# Mutating a minibinder against a plasmid mobilization protein

The target is a plasmid mobilization protein from *Campylobacter ureolyticus*.

Target sequence: MLKHRLTIRINDDLFEKIKSQANLTGLSISRYIRQALFKTKPPTHKFDKEVVYKLSEVGSNLNQLVYKIDNKECVSNENILKILIEIYNVLNEISKNIGDKTW

Starting binder sequence: MDEEERKKKKKKISKRIRKQLKNMRRYFDKLDKIFKKNPGSGSEKIMKIIEQMKKIMKKLVEIE

Computed backbone of the complex, before any changes:
């Protein structure tokens, strides 16, 4: 039996996000919120499609780099480092977003 | 949507990300071997950033 009522203020961005995620899961807004909170720490909503897309893009760039190096194509260490820094920045951003914005 | 269907959807996305991280780890290990055999100008920086990325990937796997 549900006994307690909470009232909170949320901004428009969060409201649209909650509506979208509840709709995707087929839950009412209230049920989505209760389930998300019951799952212990704030739900890192599982890696979403954007994270999958970003990792796939980074993986493709990394694969191309390794392929060029294996075939002894002319790739300087400076260019290799540039590509790896770009990959690092994407991975770091993903890690920070999951840790900092899981609410 | 029932609980079972929601778990399958979550598991499918998590599986794809884990596979992508596993493939990236393979490529990083290969790069480590290449630069370990042929040290050159800037290879130390390359190996250091690869190690940092492996640490981030380990954290991502632990989160999911």
């Amino acid at each position: 039996m549900l006994k307690h009522r909470l009232t909170i203020r949320i901004n428009d961005d969060l409201f649209e996000k909650i509506k979208s995620q509840a709709n995707l899961t087929g839950l009412s807004i209230s049920r989505y919120i209760r389930q998300a909170l019951f799952k212990t720490k704030p739900p890192t909503h599982k890696f979403d499609k954007e994270v999958v897309y970003k990792l796939s893009e980074v993986g493709s760039n990394l694969n191309q780099l390794v392929y060029k190096i294996d075939n002894k194509e002319c790739v300087s260490n400076e260019n290799i480092l540039k590509i790896l820094i770009e990959i690092y920045n994407v991975l770091n951003e993903i890690s920070k977003n999951i840790g900092d914005k899981t609410w | 949507m029932d609980e079972e269907e929601r778990k399958k959807k979550k598991k499918k996305i998590s599986k794809r990300i884990r596979k992508q991280l596993k493939n990236m780890r393979r490529y990083f290990d290969k790069l480590d071997k290449i630069f370990k055999k042929n040290p050159g100008s800037g290879s130390e920086k390359i190996m250091k950033i690869i190690e940092q990325m492996k640490k981030i990937m380990k954290k991502l796997v632990e989160i999911e």

All structures and binding outcomes described here are computed predictions, not measurements.

## M24I/I56E/L60M

With the binder mutations M24I/I56E/L60M, predicted affinity decreases. In helix 1, I24 trades target L91 for L55. In helix 2, M60 adds target L91 and I98, while E56 gives up packing against target Y88, L91 and N92 for a hydrogen bond to S95. A charge on this largely nonpolar surface is a plausible cost, though not an isolated one. The starting binder remains the parent sequence, on which the next design is built.

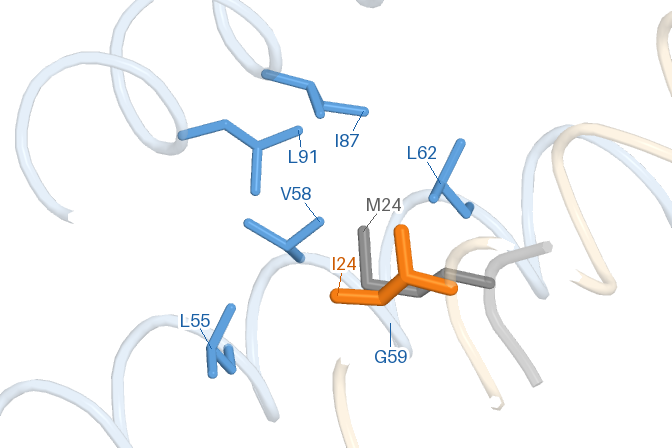
M24I near target L55, V58, L62 and L91, with the old side chain gray, the new one orange and target residues blue. Only one of the repeated predictions is pictured each time, with dashes for its possible hydrogen bonds; the description keeps to bonds found in a majority of the models.

## R16K/Q52W/I56M

The modelled interface deteriorates sharply with R16K/Q52W/I56M. In the parent sequence, R16 grazes target V52, Q52 grazes target Y88, and I56 lies against target Y88, L91 and N92. The two helix 2 mutations might crowd target Y88, but the design cannot be placed reliably, so the cause is uncertain. It is discarded.

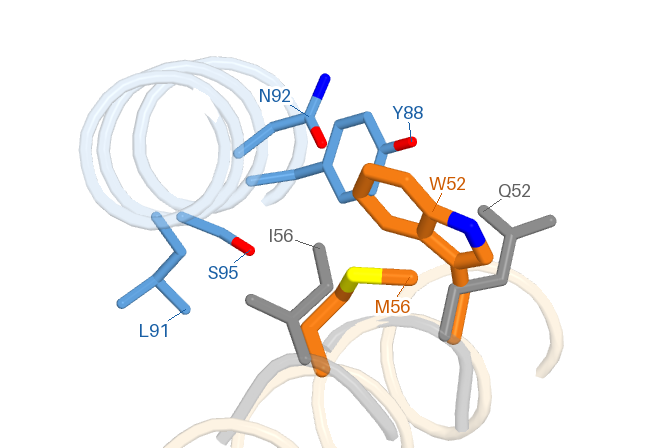
I56M and Q52W overlaid on the parent pose, beside target Y88, L91, N92 and S95.

## K10A/S43D/I46V

K10A/S43D/I46V brings a large decrease in predicted affinity and is dropped. Of the original binder residues, K10 has no lasting contact, S43 only brushes target N77, and I46 nestles among target N77, I80 and L81. No dependable complex emerges. Valine may underfill this site at the start of helix 2, although the other mutations could also contribute.

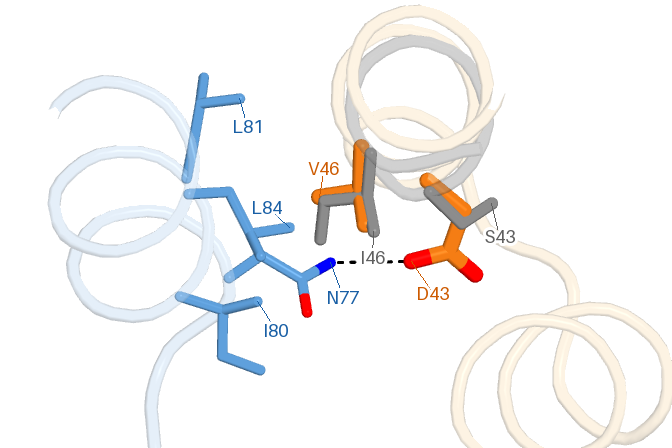
I46V and S43D with target N77, I80, L81 and L84.

## M24I

M24I alone leaves predicted affinity essentially unchanged. The branched side chain keeps target V58 and L62 and exchanges L91 for L55, while binder I13 slips off target F47. Either hydrophobic residue seems adequate, which suggests that the first design suffers from its helix 2 mutations or from the combination. The parent sequence retains M24.

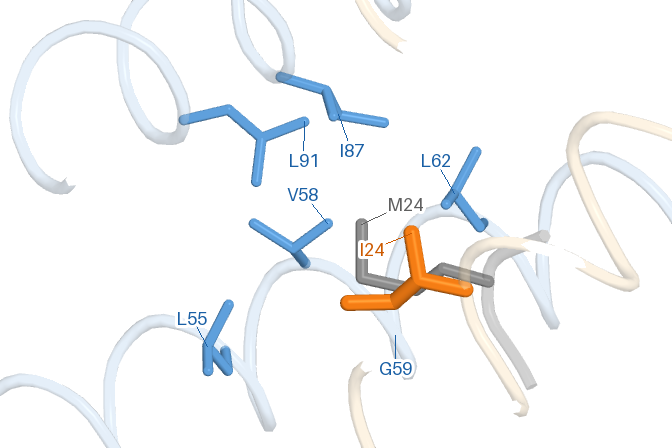
M24I among target L55, V58, L62 and L91.

## E64L

Predicted affinity decreases steeply with E64L. The binder's terminal glutamate rests against target F47, whereas the leucine design has no well-defined binding arrangement. Leucine would ordinarily suit an aromatic neighbour, so the contacts do not explain the loss. E64 stays.

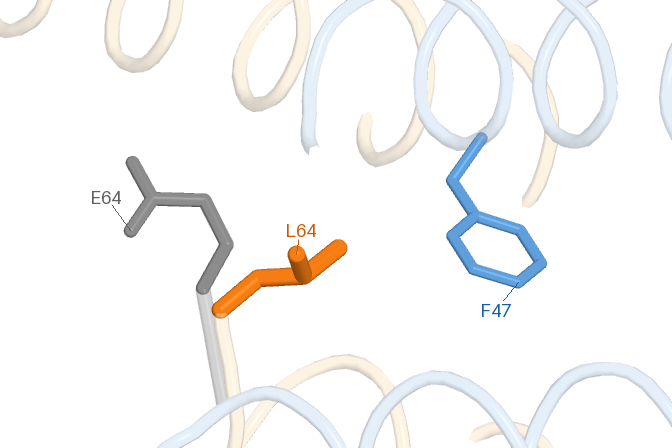
E64L next to target F47.

## I49L/L60F/I63E

With I49L/L60F/I63E, all in helix 2, the modelled interface deteriorates. L49 preserves the contacts with target L84, I85 and Y88, and F60 extends to target I98. E63, however, hardly reaches I98, and binder I13 and E64 both leave target F47. Poorer nonpolar cover around the binder's C-terminus may be responsible. None of the mutations is kept.

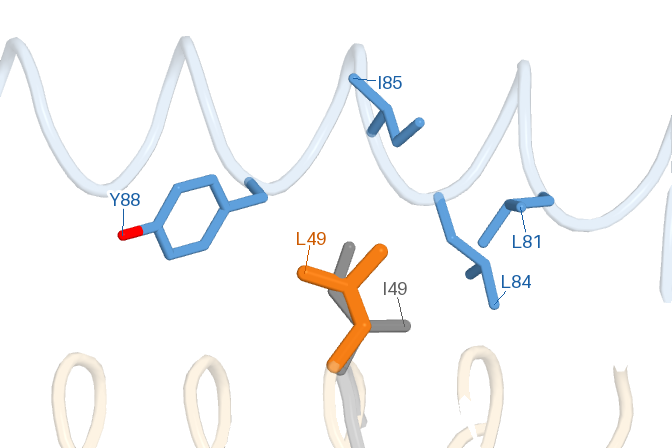
I49L facing target L81, L84, I85 and Y88.

## I49M

The single mutation I49M greatly decreases predicted affinity. Isoleucine fits against target L84, I85 and Y88, but with methionine the binder finds no convincing position. Hydrophobicity alone is evidently insufficient, and the site may prefer a compact, branched side chain to a long, flexible one. The parent sequence keeps I49.

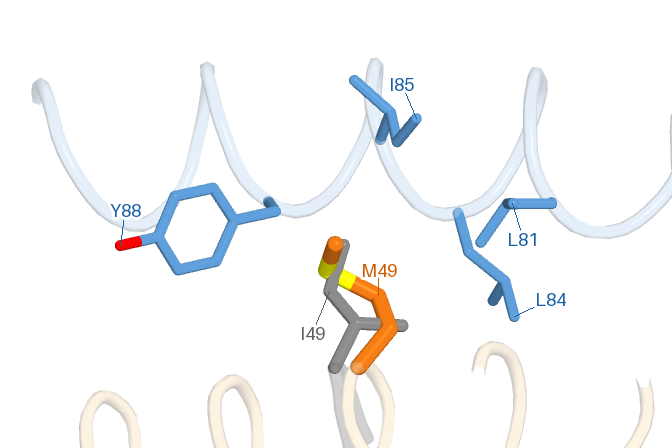
I49M beside target L81, L84, I85 and Y88.

## F35Y/S43E/L60V

F35Y/S43E/L60V makes the modelled interface deteriorate severely and is set aside. In the parent sequence, F35 meets target I80, S43 skims target N77, and L60 covers target I94 and S95. A hydroxyl near a nonpolar contact, an added charge or a shortened side chain could each interfere. The new complex is too uncertain to distinguish them.

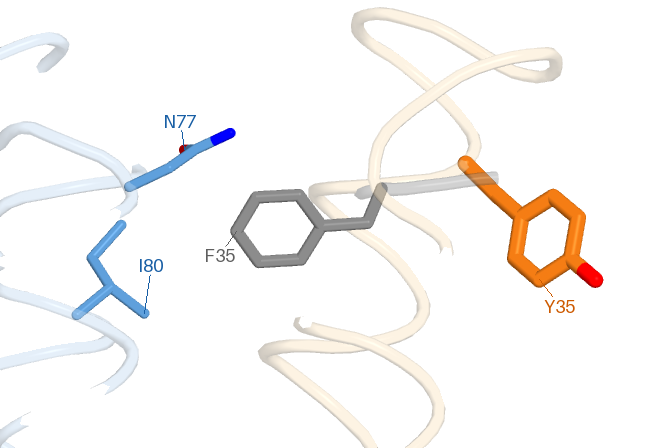
F35Y superimposed on the parent pose, near target N77 and I80.

## R16L/Q20Y/L60M

With R16L/Q20Y/L60M, predicted affinity increases. L16 settles onto target V52, which arginine only grazed. Y20 lays an aromatic ring against target L55 and S56, glutamine's former partners, and M60 adds target L91 while retaining I94 and S95. Fuller nonpolar packing is a reasonable explanation, but no single mutation can claim the gain. This design becomes the parent sequence.

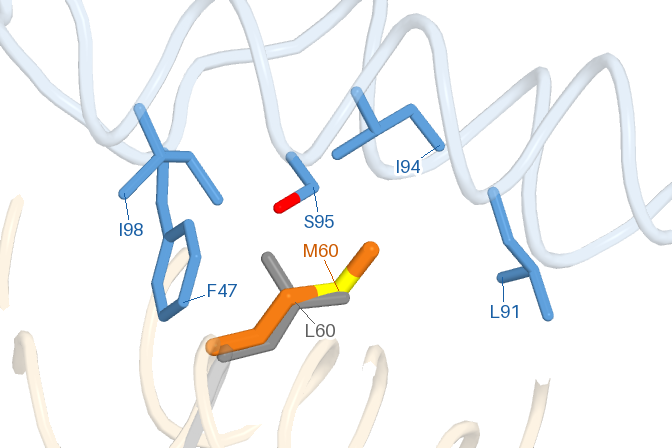
L60M among target F47, L91, I94, S95 and I98.

## I17N

The modelled interface deteriorates on introducing I17N. In helix 1, isoleucine occupies a hydrophobic patch formed by target F47, V51, V52 and L55. Asparagine hydrogen-bonds to the V52 backbone but loses V51, and binder I13 and M60 lose target F47 and L91, respectively. The new bond probably cannot repay the cost of burying a polar amide. I17 is retained.

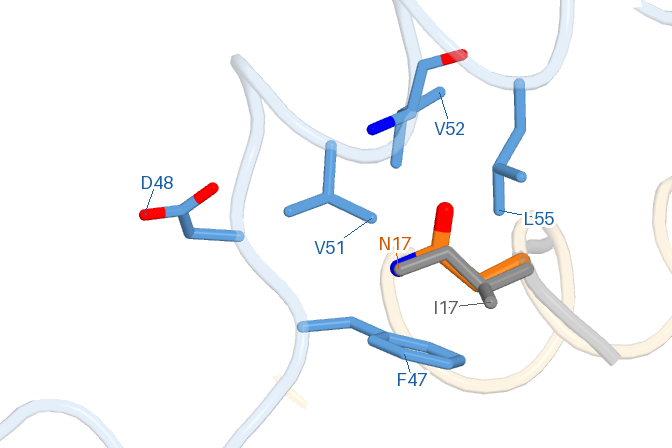
I17N with target F47, V51, V52 and L55.

## I13Y

I13Y makes no appreciable difference to predicted affinity. Tyrosine keeps this helix 1 position against target F47 and D48 and also reaches K49 and V52. A wider footprint therefore need not be a better one, perhaps because the added contacts lie at the rim of the interface. The mutation is not adopted.

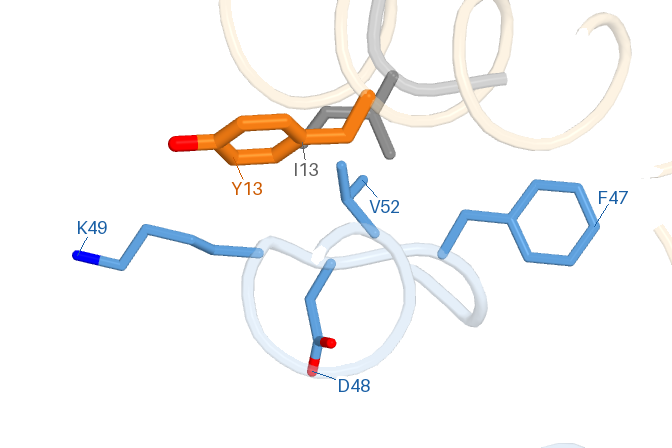
I13Y alongside target F47, D48, K49 and V52.

## Q52A

Predicted affinity holds about level with Q52A. Glutamine makes only glancing contact with target Y88, while alanine sits against it. The amide appears dispensable at this helix 2 position, but its removal brings no clear benefit, and the parent sequence keeps Q52.

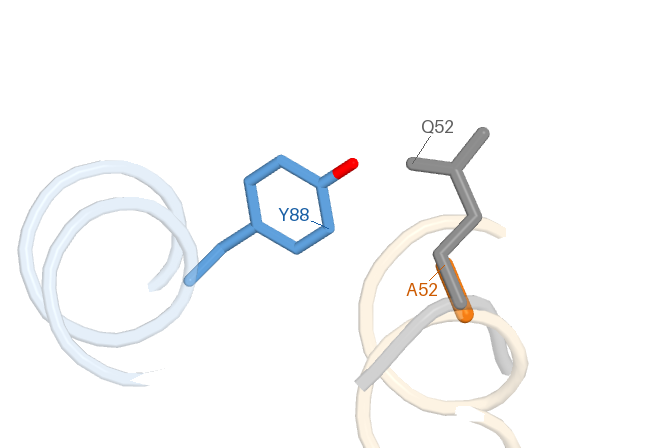
Q52A next to target Y88.

## R6I/M60S/E64I

R6I/M60S/E64I decreases predicted affinity. Binder position 6 has no persistent target contact in either form. S60 replaces packing against target L91, I94 and S95 with a hydrogen bond to S95, and residue 64 moves from target F47 to I98. Helix 1 also sheds contacts, including that of L21 with target L55. Serine may be too small and polar for its site, though the mutations are not separated here. All are dropped.

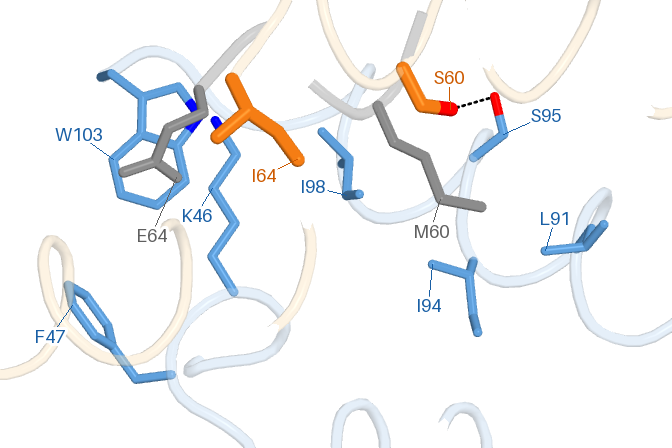
M60S and E64I near target F47, L91, I94, S95 and I98.

## Y27D

The modelled interface improves with Y27D. Aspartate in helix 1 preserves the hydrogen bond to target N63 and the packing against L62 and V66, though it no longer packs against N63. Binder I13 gains target V52, while binder K30 loses its salt bridge to target D70. A compact carboxylate may suit the N63 amide better than a bulky ring does, but the contacts do not settle this. D27 enters the parent sequence.

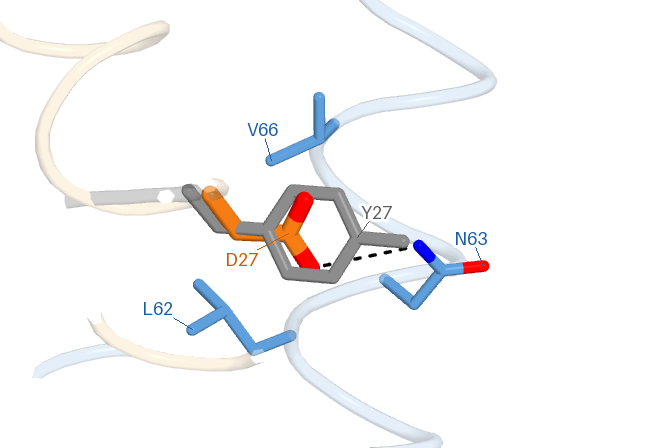
Y27D facing target L62, N63 and V66.

## I34K

After I34K, the modelled interface is about as good as before. Lysine still lies against target I69, presumably through its aliphatic stem, although binder K30 loses target V66. This position late in helix 1 seems exposed enough to accept a charge. The parent sequence keeps I34.

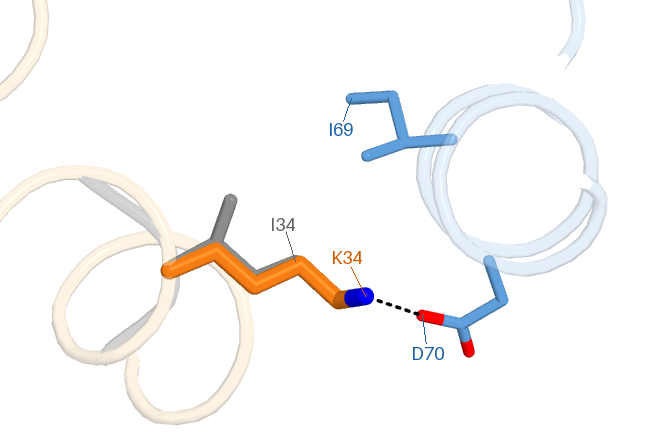
I34K beside target I69 and D70.

## I17N/N38D/I49V

Predicted affinity decreases with I17N/N38D/I49V. N17 loses target F47 and V51, and V49 keeps target L84 but no longer reaches I85 or Y88. Binder loop position 38 has no stable target partner before or after. The result agrees with that of I17N alone, and thinner packing at position 49 may add to the cost. The design is not carried forward.

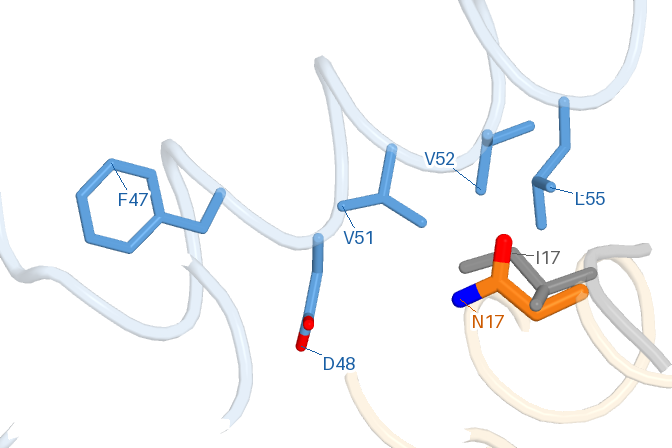
I17N near target F47, D48, V51, V52 and L55.

## I13Y/I34K/I56E

Combining I13Y/I34K/I56E causes the modelled interface to deteriorate. Y13 adds target K49 and K34 holds target I69, while E56 again exchanges target Y88, L91 and N92 for a hydrogen bond to S95. Since I13Y and I34K are each roughly neutral alone, the former in an earlier parent sequence, I56E is the likeliest cause. The parent sequence stands.

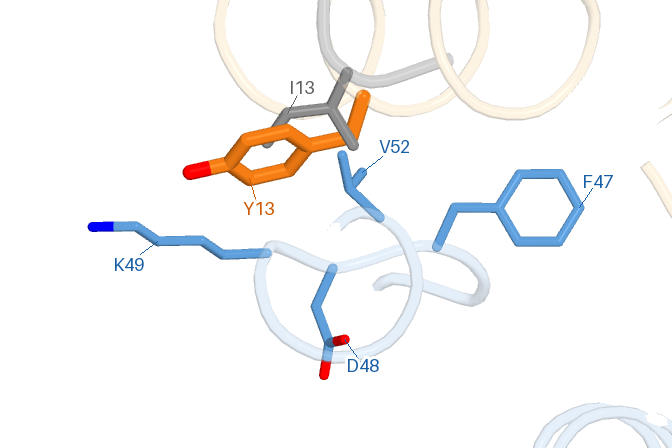
I13Y with target F47, D48, K49 and V52.

## I13L/D27E/F35W

A large decrease in predicted affinity follows I13L/D27E/F35W. In the parent sequence, I13 touches target F47, D48 and V52, D27 hydrogen-bonds to target N63, and F35 meets target I80. Each mutation preserves chemical class but alters shape or reach, which suggests that geometry matters. With no trustworthy complex, the loss cannot be assigned to one site, and the design is discarded.

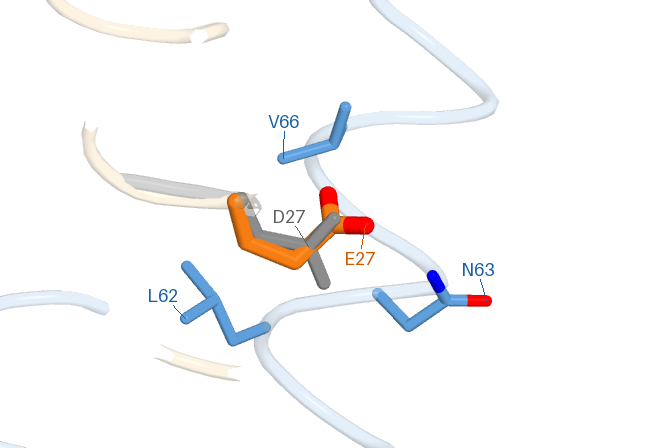
D27E overlaid on the parent pose, with target L62, N63 and V66.

## The resulting binder

The best design is R16L/Q20Y/Y27D/L60M. Its interface is modelled with confidence, and its predicted affinity exceeds that of the starting binder.

Final sequence: MDEEERKKKKKKISKLIRKYLKNMRRDFDKLDKIFKKNPGSGSEKIMKIIEQMKKIMKKMVEIE

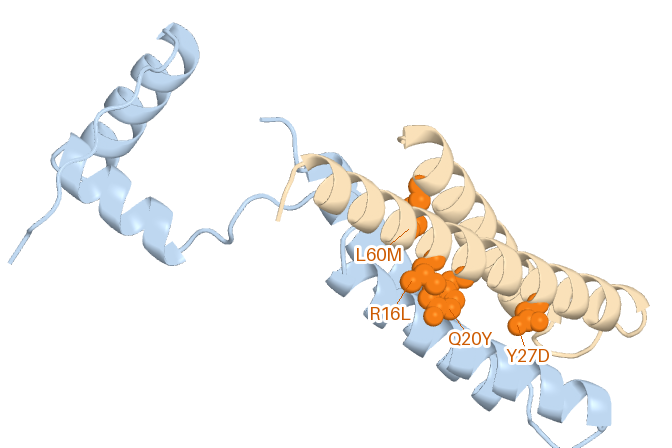
The final complex, with the target pale blue, the binder pale orange and side chains that differ from the start as orange spheres.

## What this target wants from a binder

The predictions favor two helices presenting a long hydrophobic face. On binder helix 1, I13, L16, I17, Y20 and L21 cover the target surface around F47, V52 and L55, while M24, F28 and L31 continue along target V58, L62 and V66. Position 17 is best kept nonpolar, and position 24 accepts methionine or isoleucine. At position 27, aspartate is favored over tyrosine as the hydrogen-bond partner of target N63.

On binder helix 2, I46, I49, I50, M53, I56, M57, M60 and I63 follow the target's nonpolar stripe from I80 to I98. The models favor isoleucine at 49 and, on the evidence of combined mutations, sizeable aliphatic residues at 46, 56, 60 and 63. Binder positions 13, 34 and 52 tolerate tyrosine, lysine and alanine, respectively, without gain.

The predictions argue against trading hydrophobic packing for a lone hydrogen bond, as in designs carrying N17, E56 or S60. They also disfavor I49M and E64L, the latter for no evident reason, since binder E64 is not among the final contacts. Neither added hydrophobicity nor a seemingly conservative mutation is reliably safe.